# Recognition of a DUF600 domain by a helical minibinder

The target is a DUF600 domain-containing protein from an unclassified Pseudoxanthomonas.

Target sequence: MYVRVIMKKIHAFEGVYRLLVQEACSRVPGDAGKIWARSEIFDGVSTTGLYYLSRRNEHRAVYDGIDKLDARFNALHGEFIASGAPPFTAAILSIERTRRFFRDNVSFSVSYSYEDVSDMAFERRTELWLKDIFGRDPDLQFD

Starting binder sequence: QAKEEFDELLDELFRALREMRKSGELDPEKLEAKIEDLIERMAEDPEIGGPSSEIALAQAINAVRRYKKEQAAQ

All structures and binding effects described here come from computation, and only experiments could confirm them.

## The target's aromatic patch and neighboring loops

The first step, N62F, replaces an asparagine in binder helix 3 that hydrogen-bonds to the backbone of target Y63. It is predicted to diminish binding greatly. No reliable bound arrangement emerges, perhaps because phenylalanine adds bulk and cannot supply that bond.

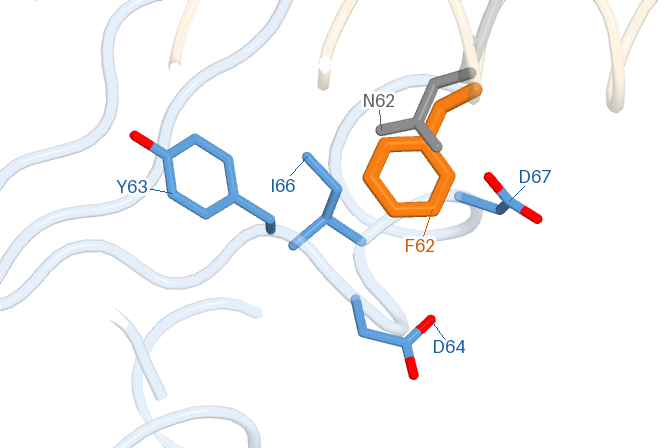
N62F beside target Y63, I66 and D67, with the old side chain gray, the new one orange and target residues blue. These views use one predicted model apiece and draw its polar contacts as dashes; the text goes by what most predictions agree on, which may be fewer bonds.

F14H+E54Q+A58S changes binder residues that rest against target F122, F142 and Y63, respectively. The result is a predicted loss. Each new side chain keeps its partner, and some contacts form elsewhere, but binder Q59 loses its hydrogen bond to the backbone of target T48, while binder L10 and P51 lose packing. The cost cannot be assigned to one substitution.

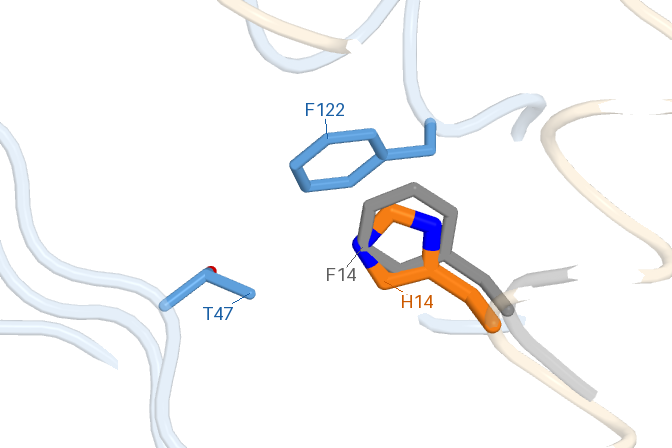
F14H with target T47 and F122.

R18N shortens an arginine in binder helix 1 that lies across target F42, D43 and V45. A large predicted loss follows, and the binder's placement becomes uncertain. Asparagine is probably too short to span this turn, and it offers no positive charge near the acidic D43.

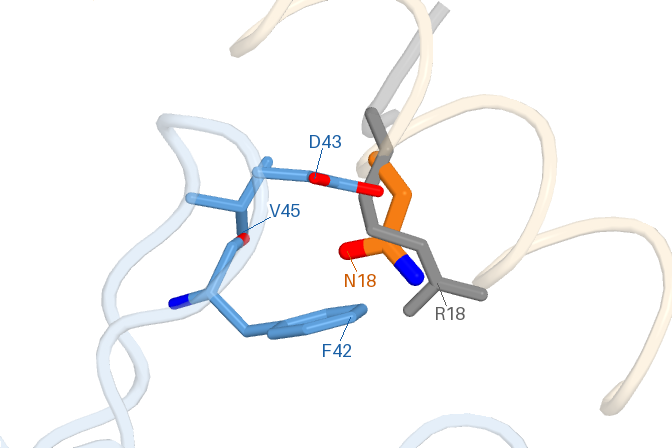
R18N, overlaid on the baseline pose, with target F42, D43 and V45.

Q59E alters a glutamine in binder helix 3 that contacts target T47, T48 and F122 and hydrogen-bonds to the T48 backbone. The substitution is predicted to boost binding and enters the baseline. Glutamate hydrogen-bonds to target T47, Y51 and Y63, plausibly because a carboxylate is a good acceptor for clustered hydroxyl groups. Elsewhere, binder K3 gains a salt bridge with target E123, and binder D11 bonds to the backbone of target F122.

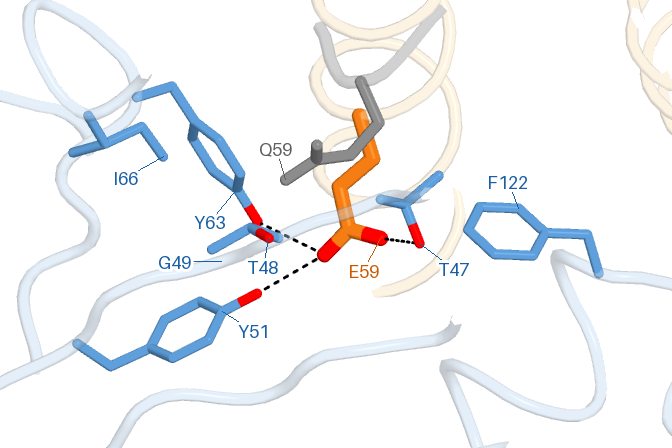
Q59E among target T47, T48, Y51, Y63 and F122.

## The target helix around F122 and E123

A56S adds a hydroxyl to an alanine in binder helix 3 that sits against target F122 and E123. It is predicted to be strongly deleterious, leaving no well-defined complex. With these neighbors, the site may lack room or a bonding partner for the hydroxyl.

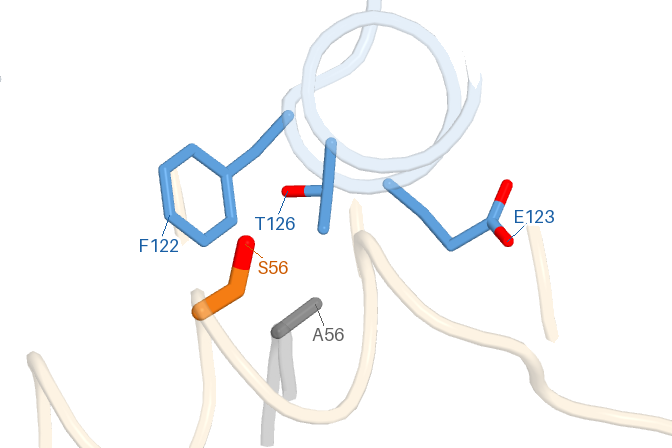
A56S, overlaid on the baseline pose, with target F122, E123 and T126.

S23T+S53V+A56S combines that substitution with changes at binder S23, which has no stable target contact, and binder S53, which hydrogen-bonds to target E123. The predicted loss is again large, and the binding mode is unresolved. The added substitutions evidently do not compensate for A56S here.

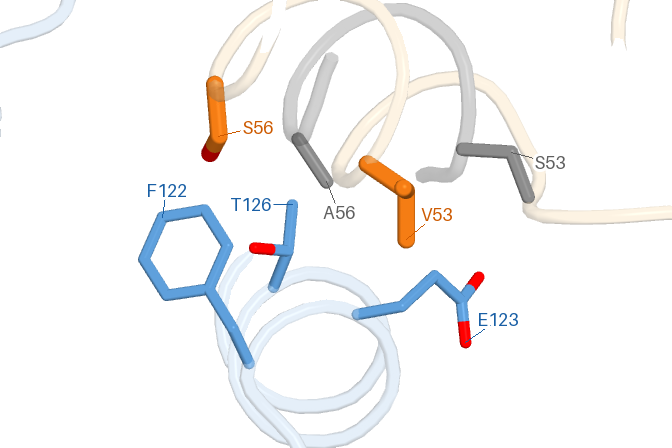
S53V+A56S, overlaid on the baseline pose, with target F122, E123 and T126.

The next step takes S53V alone, removing the binder hydroxyl that bonds to target E123. This is predicted to diminish binding sharply. The binder cannot be placed with confidence, which suggests that valine does not repay the lost hydrogen bond in this setting.

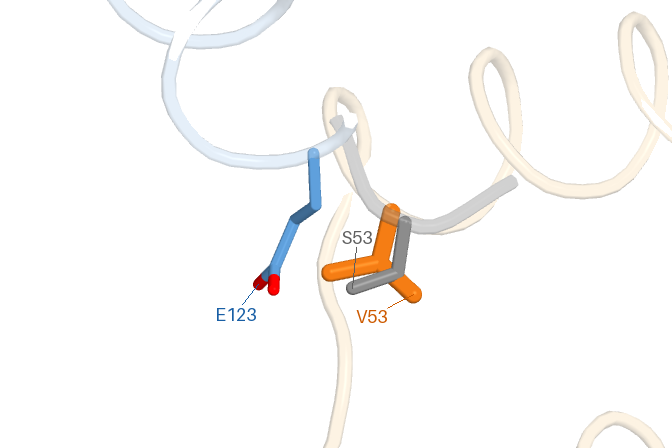
S53V beside target E123.

S23T+I55A pairs the change at noncontacting binder S23 with truncation of binder I55, which nestles among target Y51, Y63, T126, L130, L140 and F142. The outcome is a large predicted loss with no dependable structure. Leaving this mostly hydrophobic hollow underfilled is a likely cause, although neither substitution is tested alone.

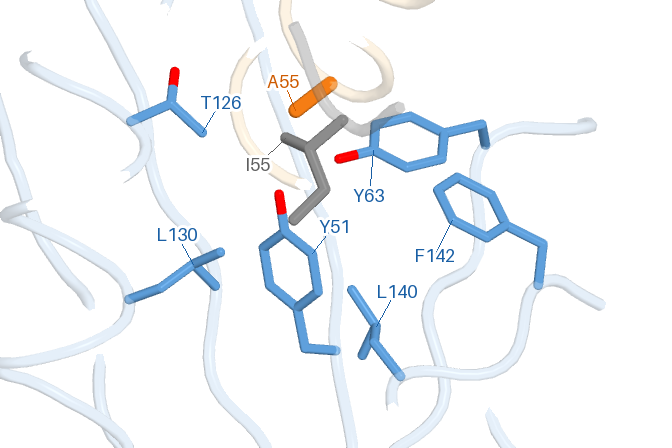
I55A, overlaid on the baseline pose, with target Y51, Y63, T126, L130, L140 and F142.

F14W+E54W+A56R enlarges binder F14, which touches target V45, T47 and F122; binder E54, which touches target F142; and binder A56, which touches target F122 and E123. Together they are predicted to be highly deleterious. No clear complex forms in the model, possibly because the combined bulk holds the binder helices away from the target.

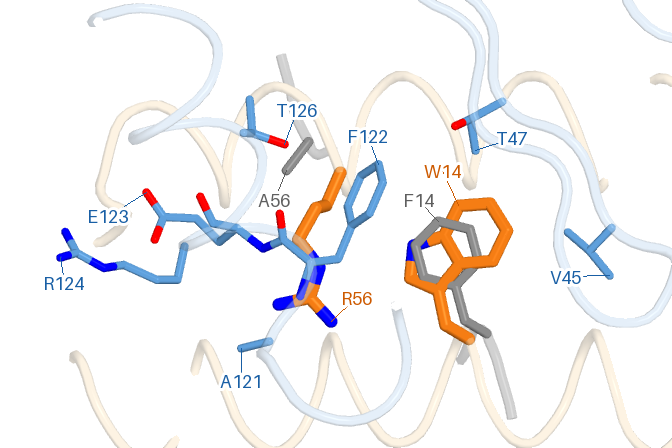
F14W+A56R, overlaid on the baseline pose, with target V45, T47, F122, E123 and T126.

## The F142 edge and binder helix 1

E54K reverses the charge of the binder residue lying against target F142. It is predicted to diminish binding. Lysine keeps that contact, so local packing does not explain the result. Farther away, binder L10 and S52 gain packing on target E123, while binder D11, L17 and R65 lose interactions with target F122, V45 and D67, respectively.

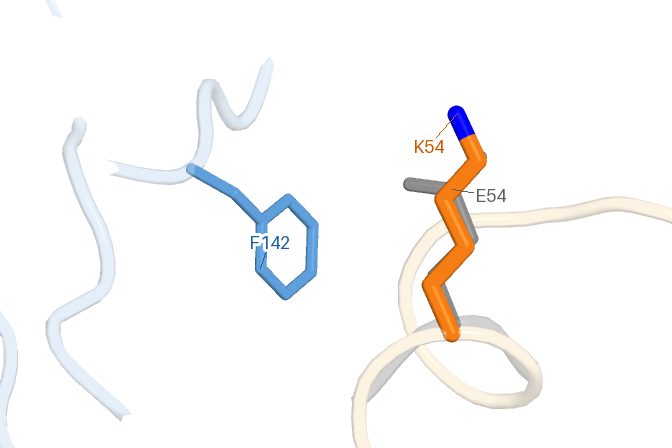
E54K beside target F142.

In R21Q+K22G+P51M, binder R21 starts out against target G44 and V45, bonded to the G44 backbone. Binder K22 grazes target D43, and binder P51 meets target L140. The step brings a large predicted loss and an uncertain pose. Shortening the arginine, putting flexible glycine in a helix and replacing the rigid proline could each contribute.

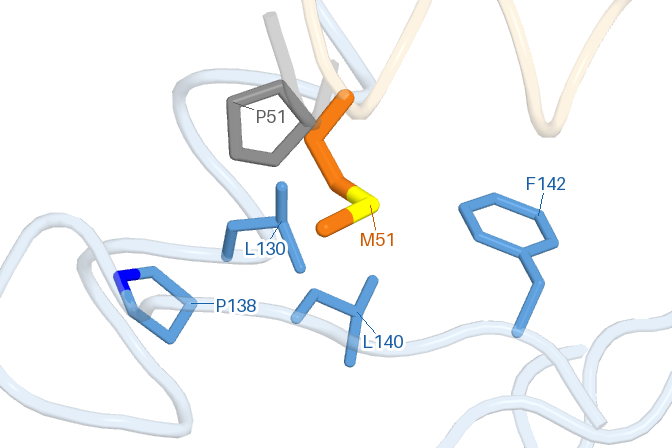
P51M, overlaid on the baseline pose, with target L130, P138, L140 and F142.

D7S+F14L changes binder helix 1, where D7 lies near the like-charged target E123 and F14 contacts target V45, T47 and F122. The pair is predicted to be beneficial and joins Q59E in the baseline. Serine only brushes target A121 and E123, while leucine keeps the F122 contact. Binder R18 regains packing on target F42, although binder E59 loses its contacts with target Y63. Relief of charge repulsion and a more compact hydrophobic side chain are both plausible reasons, and this step cannot separate them.

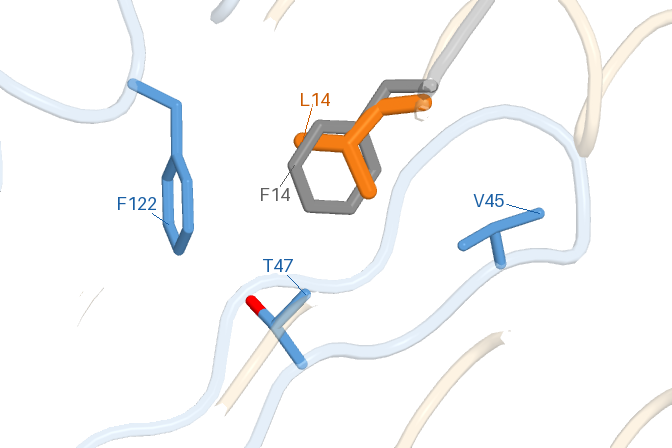
F14L with target V45, T47 and F122.

## Binder helix 3 and the flanking contacts

A56S is now tried on this baseline, where the binder alanine still meets target F122 and E123. It is predicted to diminish binding greatly, and no trustworthy pose results. The helix 1 changes apparently do not suffice to accommodate the hydroxyl.

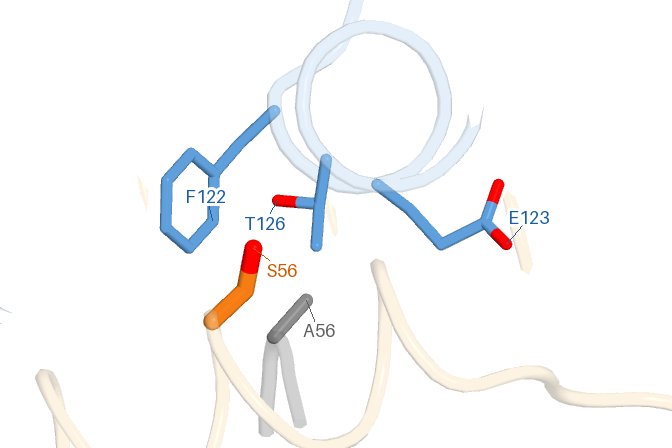
A56S, overlaid on the baseline pose, near target F122, E123 and T126.

E54L replaces a binder glutamate that now has no persistent target contact. The predicted loss is large. Leucine settles against target F142 and binder K69 pairs with target D67, while binder R21 loses its packing on target V45. These modest shifts do not account for the size of the effect.

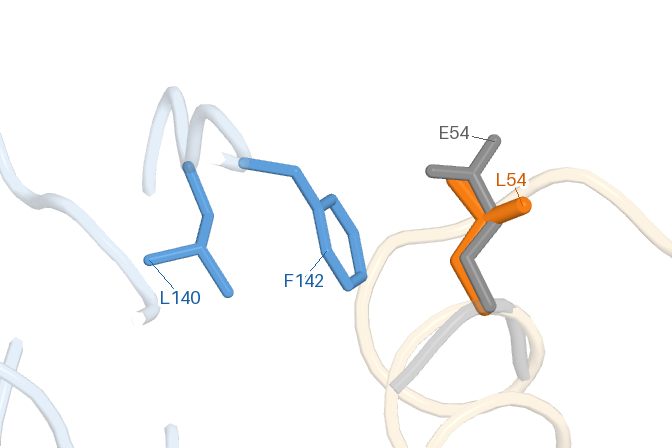
E54L with target L140 and F142.

P51H+R66Y alters both ends of the contact face of binder helix 3. Binder P51 lightly touches target L130 and P138, while binder R66 forms salt bridges with target D67 and D70 and bonds to the backbone of target S46. The combination is predicted to be strongly deleterious. Histidine contacts target D139 and tyrosine lies against target D70, A71 and N74, but the arginine's polar interactions disappear, as does the bond from binder S52 to target E123. Poorer charge pairing is a likely factor, though P51H may share the cost.

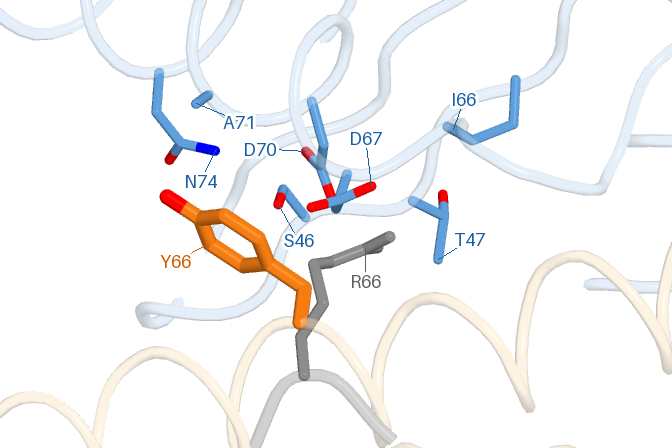
R66Y with target S46, D67, D70, A71 and N74.

R21H replaces the binder arginine that bonds to the backbone of target G44 and leans on target V45. A large predicted loss results, with the binder's position left in doubt. Histidine, like the glutamine tried earlier, probably lacks the reach to make both interactions.

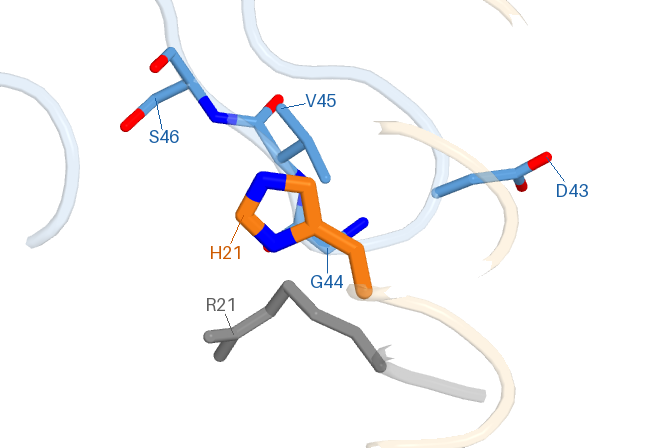
R21H, overlaid on the baseline pose, with target D43, G44, V45 and S46.

S53V+I55A+A56S changes a cluster in binder helix 3. Binder S53 bonds to target E123, binder I55 contacts target Y51, T126, L130 and L140, and binder A56 meets target F122 and E123. The set is predicted to boost binding, and all three substitutions pass into the baseline. Valine rests against target E123, alanine retains target Y51, and serine touches target T126 as well as F122 and E123. Binder K3 gains a salt bridge with target E127, and binder K69 replaces R65 as a partner of target D67.

Each of these substitutions appears in an earlier predicted loss, so their effects seem to depend on context. A smaller residue at binder position 55 may let the helix settle in a way that accommodates the other two. Only A56S has been tested alone on the same baseline, so D7S+F14L may also matter.

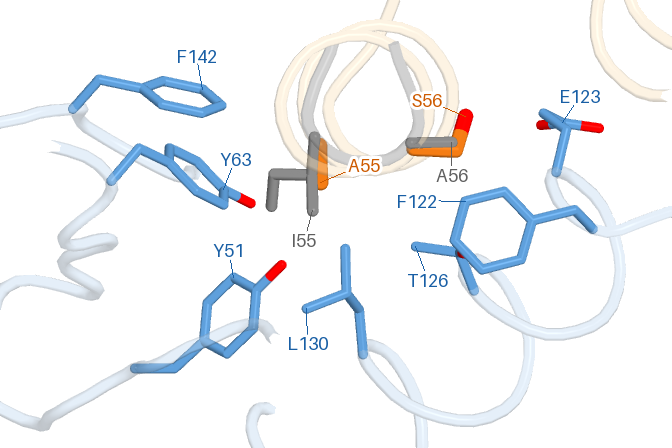
I55A+A56S with target Y51, Y63, F122, E123 and T126.

K3R+L10M+E54P changes binder K3, which pairs with target E123 and E127; binder L10, which skims target F122 and E123; and binder E54, which again touches target F142. The step is predicted to diminish binding severely and yields no reliable complex. Proline may distort helix 3, but its effect is not isolated.

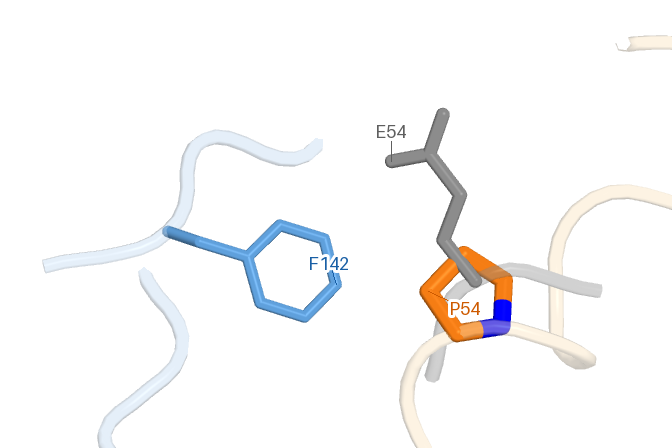
E54P, overlaid on the baseline pose, beside target F142.

S7A+L17M+K69L replaces binder S7, in faint contact with target A121 and E123; binder L17, against target V45; and binder K69, salt-bridged to target D67. The result is a large predicted loss with an ill-defined pose. Removing the salt bridge is one possible cause, and altered packing at V45 is another.

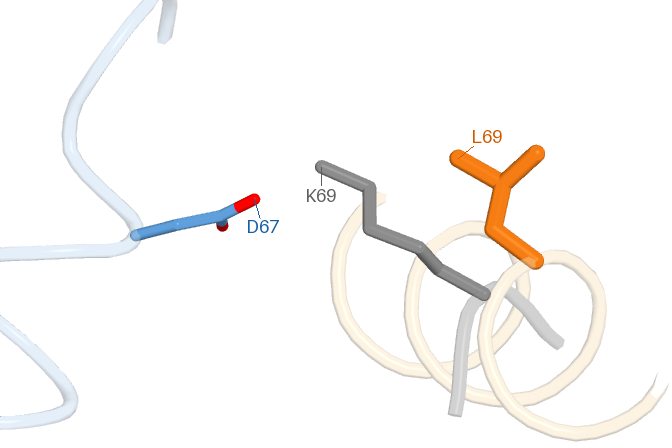
K69L, overlaid on the baseline pose, beside target D67.

## The interface as a whole

The best design carries D7S+F14L+S53V+I55A+A56S+Q59E. It shows a large predicted gain over the starting binder, and its interface is modelled with confidence.

Final binder sequence: QAKEEFSELLDELLRALREMRKSGELDPEKLEAKIEDLIERMAEDPEIGGPSVEASLAEAINAVRRYKKEQAAQ

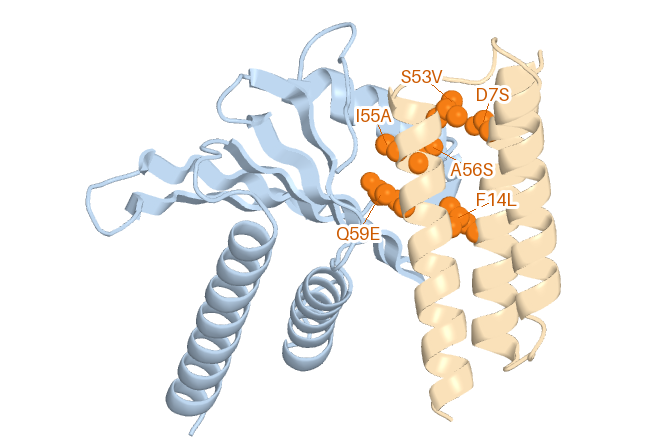
The final complex, with the target pale blue, the binder pale orange and side chains that differ from the start shown as orange spheres.

At the center of the interface, the predictions favor glutamate at binder position 59, which in the final model hydrogen-bonds to target Y51 and forms a salt bridge with target R38. Binder L14 provides hydrophobic packing on target F122 and is favored together with an uncharged serine at position 7, near target E123. Binder V53, A55 and S56 are favored as a set, fitted against target Y51, F122, E123 and T126.

Around this center, the predictions favor long basic side chains and hydrogen bonds to the target backbone. Binder R18 and R21 cover the target turn from F42 to V45, binder K3 meets target E123 and E127, and binder R66 and K69 engage the acidic patch of target D67 and D70. Asparagine suits binder position 62, where it bonds to the backbone of target Y63. Glutamate remains preferred at binder position 54, for reasons the contacts do not reveal.

The predictions disfavor shortening binder R18 or R21, placing phenylalanine at position 62, putting lysine or leucine at position 54, enlarging positions 14, 54 and 56 together, and adopting only part of the set at positions 53, 55 and 56.